A nanobody against a DUF2237 domain-containing protein

Our target is a DUF2237 domain-containing protein, possibly just one domain of it. The site we are looking at is built mostly from loops, with contributions from helices and strands, and it mixes aromatic, aliphatic and charged side chains.

Here is the target sequence: MDKNVLGTALKACCYAPKTGFYRDGFCKTGPEDVGTHVVCAIMTEEFLVYTKSQGNDLSTPIKMYQFPGLKPGDKWCLCASRWKQAYRAGKAPDVLLEATHEKALEIIDFELLLEHKYSEDQP

And here is the starting nanobody: EVQLVESGGGLVQPGGSLTLSCAASGFTFSTSVMAWYRQAPGKKRELVAGINDKGTTDYMDSVKGRFTISRDNAKNSVYLQMNSLRAEDTAVYYCATKKGSFPSLDEDDVSLWGQGTLVTVSS

A model of the two together, with the target as the first chain:
């Protein structure tokens, strides 16, 4: 059973577009996931522009993966090191803690994730 | 043994053509995403072309219309036909494969690299 950073059962991140290393909507990971795609984040324009400038283009469509590219507001399972890179630059997007896999804590301190907790009470 | 072996690199005049080949062994080739990357001196390694298990392709903008990626599952091989070569195409070309279906062109997500084959375009 996969757990989130809160110690409870890992919740789905996004089904449309379908995210996660296994493309099942969950930020699960395994030995083949060299990028450790475990941080469920809500895309912002600032992050998408920044991470593209660093070599992580999430906004351009990729036909061979049926990937339409992400837009602000989309949820996506991010590489943990790419989220941390963005955090250090003041560009990190907010995260869904219940959908962020516990393995993220091997790379990112919990308090940093908590600082960027997405507030679902806001439209 | 799991490996990727490139061949077909060499010296060619501008406007010329080359075909690169990559022979794969030790994994299930028919279901793998295959790609060619290149690295010019002093530059980051960049995606050139990719092809999925269904034959869908993606190309970097600068090579569209000039390069064609193809695969032959019976021979466990992937090819890069390079036409109308330019000096800026000079690089070491690497065959690569990625496990899984996560939509990433980031070289940090590549599962296995070949040794590389040098292509020099010189007048």
């Amino acid at each position: 059973m996969d757990k989130n950073v809160l110690g409870t059962a890992l919740k789905a991140c996004c089904y449309a577009p379908k995210t996660g290393f296994y493309r099942d909507g969950f930020c699960k990971t395994g030995p083949e996931d060299v990028g450790t795609h475990v941080v469920c984040a809500i895309m912002t324009e600032e992050f998408l522009v920044y991470t593209k400038s660093q070599g992580n283009d999430l906004s351009t469509p990729i036909k061979m993966y049926q990937f339409p590219g992400l837009k602000p507001g989309d949820k996506w399972c991010l590489c943990a090191s790419r989220w941390k890179q963005a955090y250090r630059a003041g560009k990190a997007p907010d995260v869904l803690l219940e959908a962020t896999h516990e393995k993220a804590l091997e790379i990112i301190d919990f308090e940093l994730l908590l600082e960027h907790k997405y507030s679902e009470d806001q439209p | 043994e799991v490996q990727l072996v490139e061949s077909g690199g060499g010296l060619v005049q501008p406007g010329g053509s080359l075909t690169l080949s990559c022979a794969a062994s030790g994994f299930t080739f028919s279901t793998s995403v295959m790609a060619w990357y290149r690295q010019a001196p002093g530059k980051k390694r960049e995606l050139v072309a990719g092809i999925n298990d269904k034959g869908t392709t993606d190309y970097m903008d600068s090579v569209k219309g000039r390069f064609t990626i193809s695969r032959d599952n019976a021979k466990n091989s992937v090819y890069l036909q390079m036409n109308s070569l330019r000096a800026e195409d000079t690089a070491v070309y690497y065959c690569a494969t990625k496990k899984g279906s996560f939509p990433s062109l980031d070289e940090d997500d590549v599962s296995l690299w070949g040794q590389g084959t040098l292509v020099t375009v010189s007048s």

Residues are numbered sequentially along each chain, without an antibody numbering scheme. On the target, keep in mind the aromatic residues Phe21, His37, Phe67 and Trp76, the stretch from Ile62 to Tyr65, and two arginines, Arg23 and Arg82. The nanobody's CDR2 lies against that stretch, while CDR3 reaches across the site.

Every structure here is computed, and every verdict on binding is a prediction rather than a measurement. Each round makes a swap in the nanobody and compares it with the best design so far, which we call the baseline.

Round 1. The D109I variant is predicted to bind far less tightly than the baseline. Asp109, in CDR3, rests against the target's His37, and with isoleucine there the nanobody has no reliable placement. A carboxylate presumably suits the polar histidine ring better than a branched hydrocarbon does. We keep the aspartate.

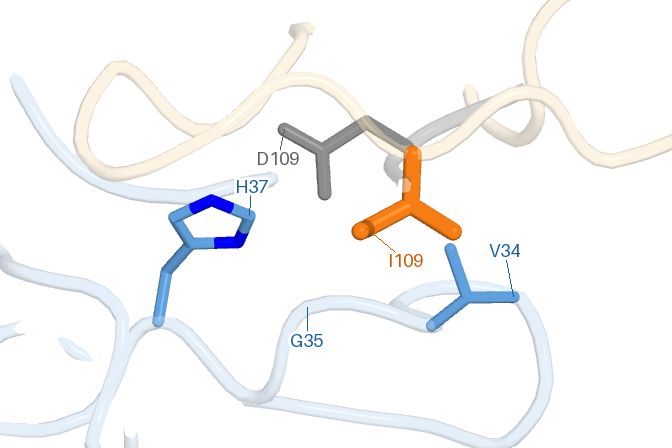
D109I laid onto the earlier design's pose, with the old side chain in gray, the new one in orange, and target residues Val34, Gly35 and His37 in blue. Each close-up shows one of several predicted models, with close polar atoms joined by dashes; the text goes by what most predictions agree on, which may be fewer bonds.

Round 2. Following F102D, the modelled complex is far less stable. Phe102 of CDR3 nestles among the target's Gly20, Phe21, His37 and Trp76, and the aspartate variant finds no convincing binding position. The likely cost is twofold: a broad ring is gone, and a charge is brought into largely aromatic surroundings. The baseline stands.

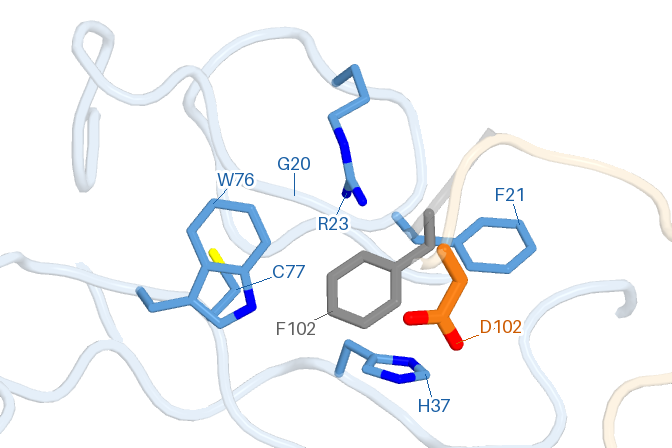
F102D among target residues Gly20, Phe21, His37 and Trp76.

Round 3. With P103I, predicted binding suffers badly. Pro103, next along CDR3, touches the target's Arg23, Tyr65, Phe67 and Trp76. Isoleucine is also nonpolar, yet it leaves the docking uncertain. Proline sits well against aromatic rings and restrains the backbone, so its shape and stiffness may both matter. Proline stays.

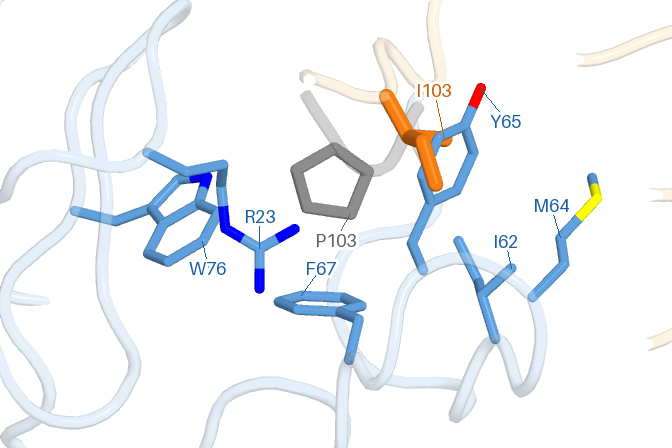
P103I laid onto the earlier design's pose, near target residues Arg23, Tyr65, Phe67 and Trp76.

Round 4. The G50P variant's computed affinity is lower than the baseline's. Gly50, in CDR2, only grazes the target's Met64. Proline makes fuller contact with it, but the nanobody's Thr56 loses touch with target Lys63, and its Asp58 gives up both a contact with target Ile62 and a hydrogen bond to the Lys63 backbone. Filling this space seems to displace the rest of CDR2, so we keep glycine.

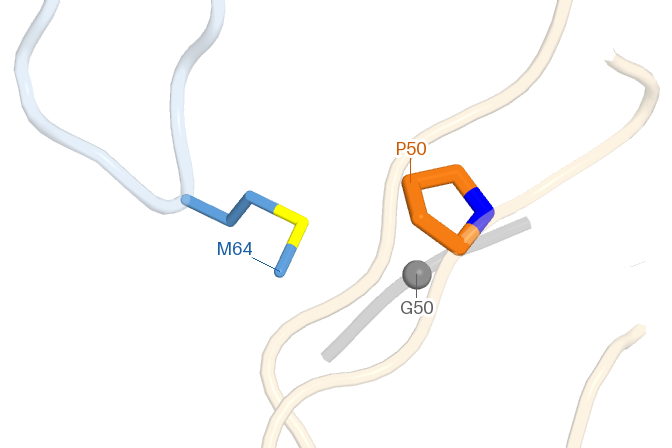
G50P beside the target's Met64.

Round 5. The F102S variant is expected to bind much more weakly than the baseline. Where phenylalanine meets the target's Phe21, His37 and Trp76, serine yields no dependable arrangement. Serine is uncharged, which suggests that charge alone does not explain round 2 and that losing the ring is costly in itself. We set it aside.

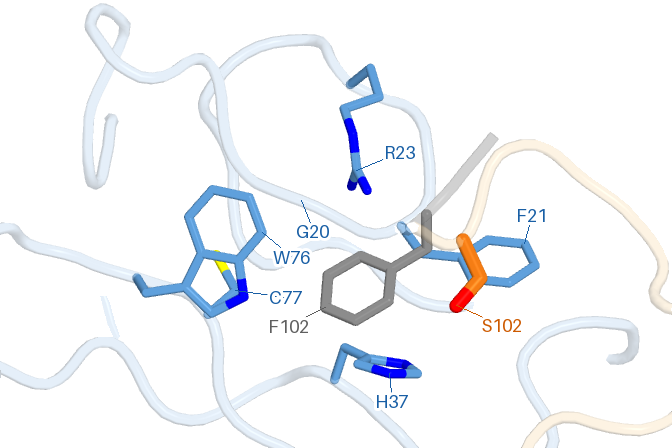
F102S with target residues Gly20, Phe21, His37 and Trp76.

Round 6. After D58M, the complex is predicted to be far less stable. Asp58, in CDR2, lies against the target's Ile62, Lys63 and Met64, and hydrogen-bonds to the backbone of the last two. The methionine variant cannot be placed with confidence, probably because it has no carboxylate to accept those bonds. Asp58 remains.

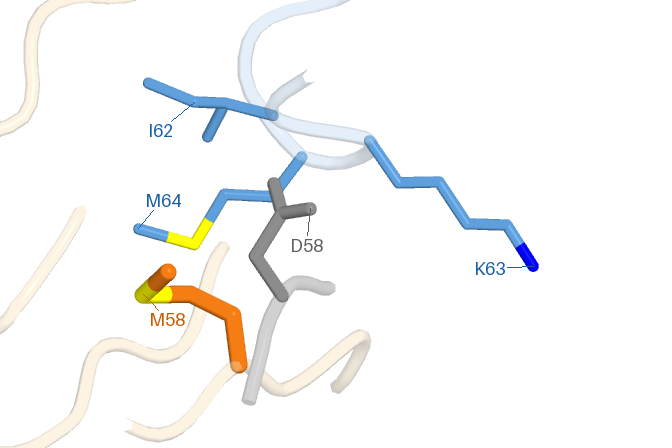
D58M alongside target residues Ile62, Lys63 and Met64.

Round 7. As for L105I, modelled binding suffers severely. Leu105 of CDR3 leans on the target's Ile62 and Met64, and with its isomer no trustworthy complex emerges. Isoleucine branches closer to the backbone, so we can infer that this hydrophobic patch, or the loop that meets it, is particular about shape. We keep leucine.

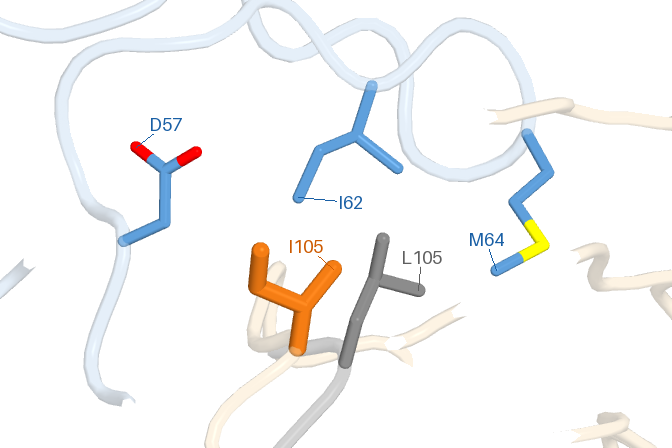
L105I near target residues Asp57, Ile62 and Met64.

Round 8. The S104D variant's predicted affinity is far lower than the baseline's. Ser104, in CDR3, only brushes the target's Ile62 and Tyr65, yet aspartate leaves the binding position unresolved. Such light contacts don't explain so large a loss; perhaps the loop cannot accommodate a charge here. Serine stays.

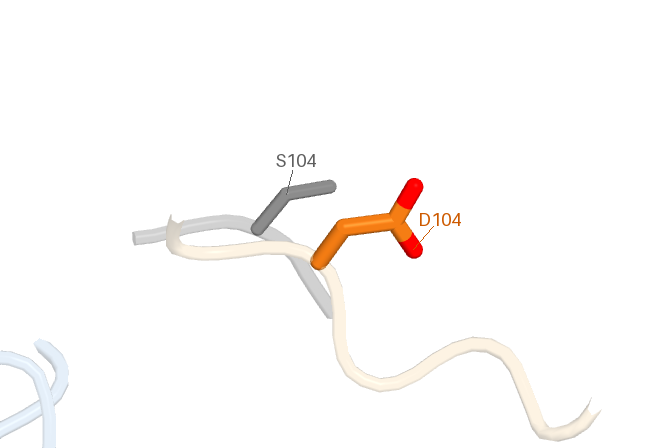
S104D, with no target residue close enough to be drawn.

Round 9. The S101N variant is predicted to bind more tightly than the baseline. Ser101, in CDR3, hydrogen-bonds through its backbone to the target's Arg23. Asparagine keeps that bond and also settles against the arginine. A backbone bond can survive a change of side chain, and the longer amide plausibly adds useful contact. This variant becomes the baseline.

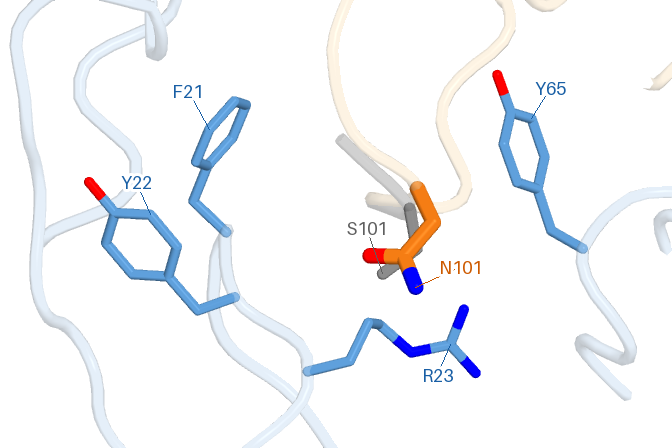
S101N with target residues Phe21, Tyr22, Arg23 and Tyr65.

Round 10. Following F102V, the computed complex is much less stable. Valine still reaches the target's Phe21 and His37, but loses phenylalanine's contacts with Gly20 and Trp76. Over in CDR2, the backbone hydrogen bond from Thr57 to target Lys63 also disappears. Being hydrophobic is apparently not enough without the reach to span this pocket. We keep Phe102.

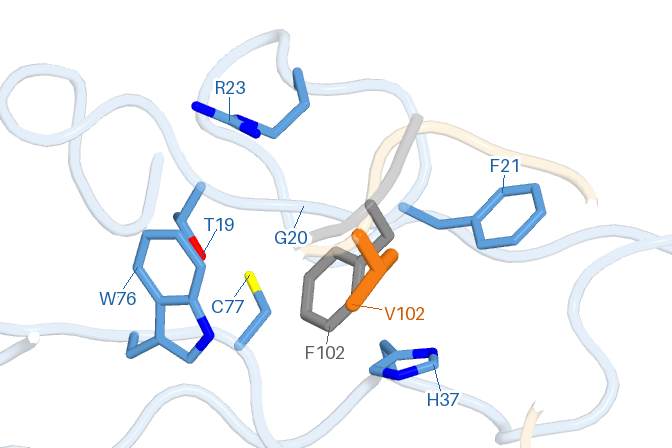
F102V amid target residues Gly20, Phe21, His37 and Trp76.

Round 11. With D58E, predicted binding suffers. Glutamate preserves aspartate's contacts with the target's Ile62, Lys63 and Met64, including the hydrogen bonds to the backbone. However, the nanobody's neighbouring Thr57 loses its own backbone bond to Lys63. The extra methylene may nudge CDR2 out of position, and the baseline is unchanged.

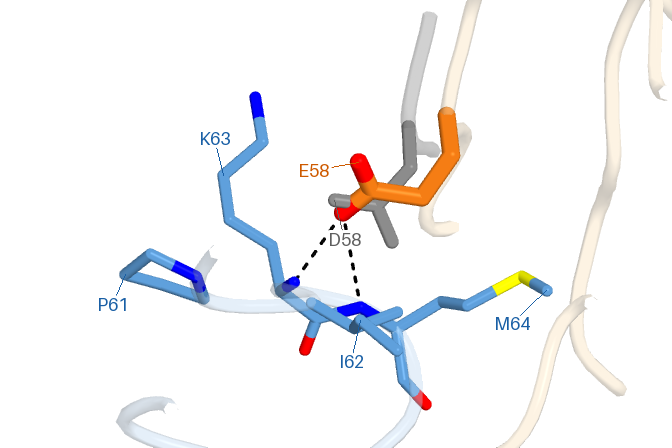
D58E beside target residues Pro61, Ile62, Lys63 and Met64.

Round 12. The D58I variant's modelled affinity is far below the baseline's. An isoleucine side chain cannot make aspartate's hydrogen bonds to the backbone of target Lys63 and Met64, and no clear binding mode appears. Taken with methionine and glutamate, this suggests that the carboxylate matters most here, and its reach comes second. Aspartate stays.

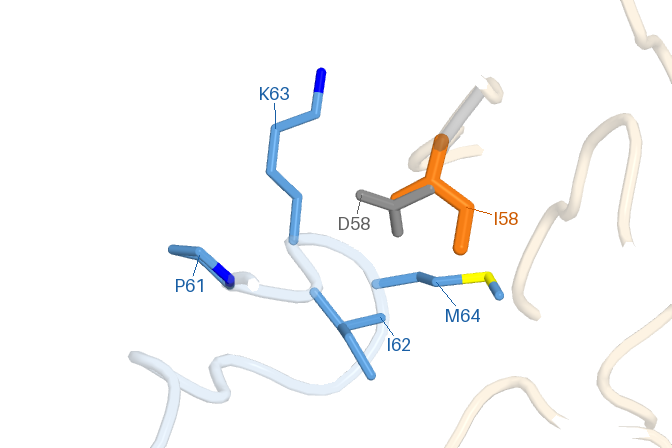
D58I laid onto the earlier design's pose, by target residues Pro61, Ile62, Lys63 and Met64.

Round 13. The G50Y variant is expected to bind far less tightly than the baseline. Tyrosine presses on the target's Met64, which glycine hardly reaches, and framework Lys44 gains a hydrogen bond to the backbone of target Ser53. But the nanobody's Val33 parts from target Tyr65, its Asn52 loses a bond to the Met64 backbone, and its Asp58 leaves target Ile62. As with proline, added bulk seems to disturb the surrounding contacts. We keep glycine.

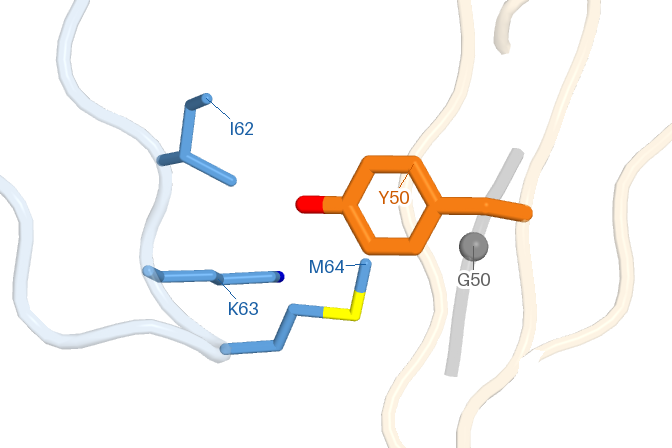
G50Y next to target residues Ile62, Lys63 and Met64.

Round 14. Following E107V, the modelled complex is more stable. Glu107, in CDR3, has no consistent contact with the target, and valine only just reaches the target's Arg82. That hardly explains the gain. One possibility is that removing a charge eases repulsion within the nanobody's acidic run from Asp106 to Asp109. We carry Val107 forward with Asn101.

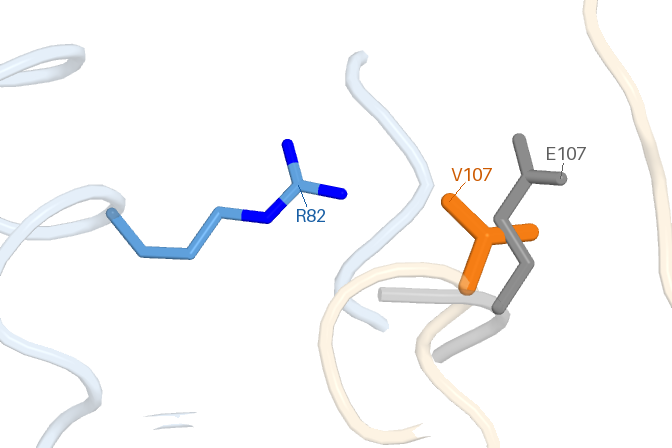
E107V near the target's Arg82.

Round 15. With D108L, predicted binding improves. In the baseline, Asp108 of CDR3 forms a salt bridge with the target's Arg82; leucine lies against that residue instead. Arginine has a hydrocarbon stem as well as a charged tip, and the nanobody's Asp106 already offers a countercharge, so nonpolar contact may be worth more than a second acid. Leu108 joins the baseline.

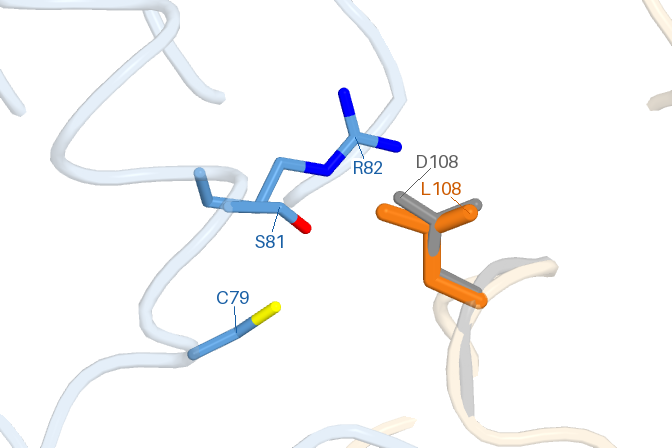
D108L with target residues Cys79, Ser81 and Arg82.

Round 16. The D106W variant's computed affinity is far lower than the baseline's. Asp106, in CDR3, touches the target's Asn56 and makes the salt bridge to Arg82. With tryptophan, the nanobody has no well-defined place on the target. The lost charge, the added bulk or both could be responsible, and we keep aspartate.

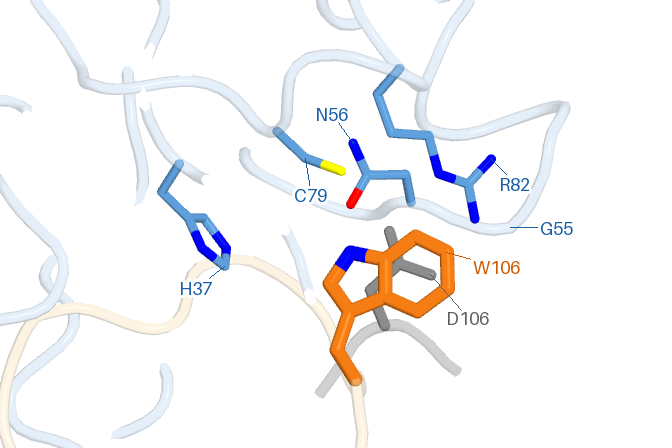
D106W among target residues His37, Asn56, Cys79 and Arg82.

The best design in this series is therefore S101N/E107V/D108L. Its predicted binding is far better than the starting nanobody's, and its interface is modelled with confidence.

Here is its sequence: EVQLVESGGGLVQPGGSLTLSCAASGFTFSTSVMAWYRQAPGKKRELVAGINDKGTTDYMDSVKGRFTISRDNAKNSVYLQMNSLRAEDTAVYYCATKKGNFPSLDVLDVSLWGQGTLVTVSS

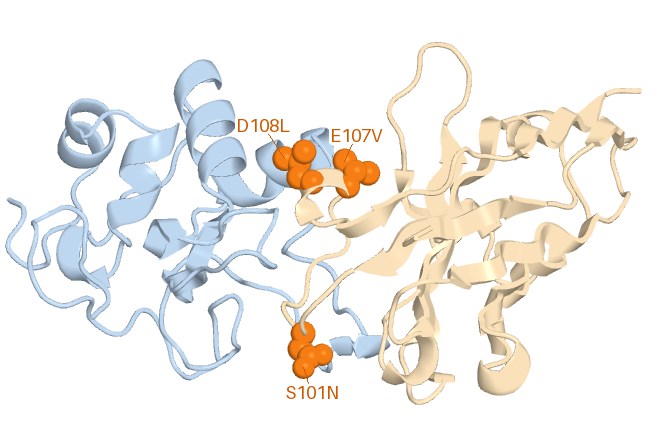
The whole final complex, with the target in pale blue, the nanobody in pale orange and the S101N/E107V/D108L side chains as orange spheres.

So what does this target want from a binder? The predictions favor a closely fitted nonpolar core in CDR3: Phe102 spanning the target's Phe21, His37 and Trp76, Pro103 against its Tyr65, Phe67 and Trp76, and Leu105 on its Ile62 and Met64. Around that core they favor short acids with definite partners: Asp58 for the backbone of target Lys63 and Met64, Asp106 for target Arg82, and Asp109 for target His37, to which it hydrogen-bonds in the final model.

The predictions also prefer asparagine at nanobody position 101, beside target Arg23, and nonpolar side chains over acids at 107 and 108, near target Arg82. They argue against adding bulk at Gly50, putting an acid at Ser104, shrinking Phe102, or trading the aspartates at 58, 106 and 109 for hydrophobic residues. Even conservative swaps call for care, since both glutamate at 58 and isoleucine at 105 weaken predicted binding.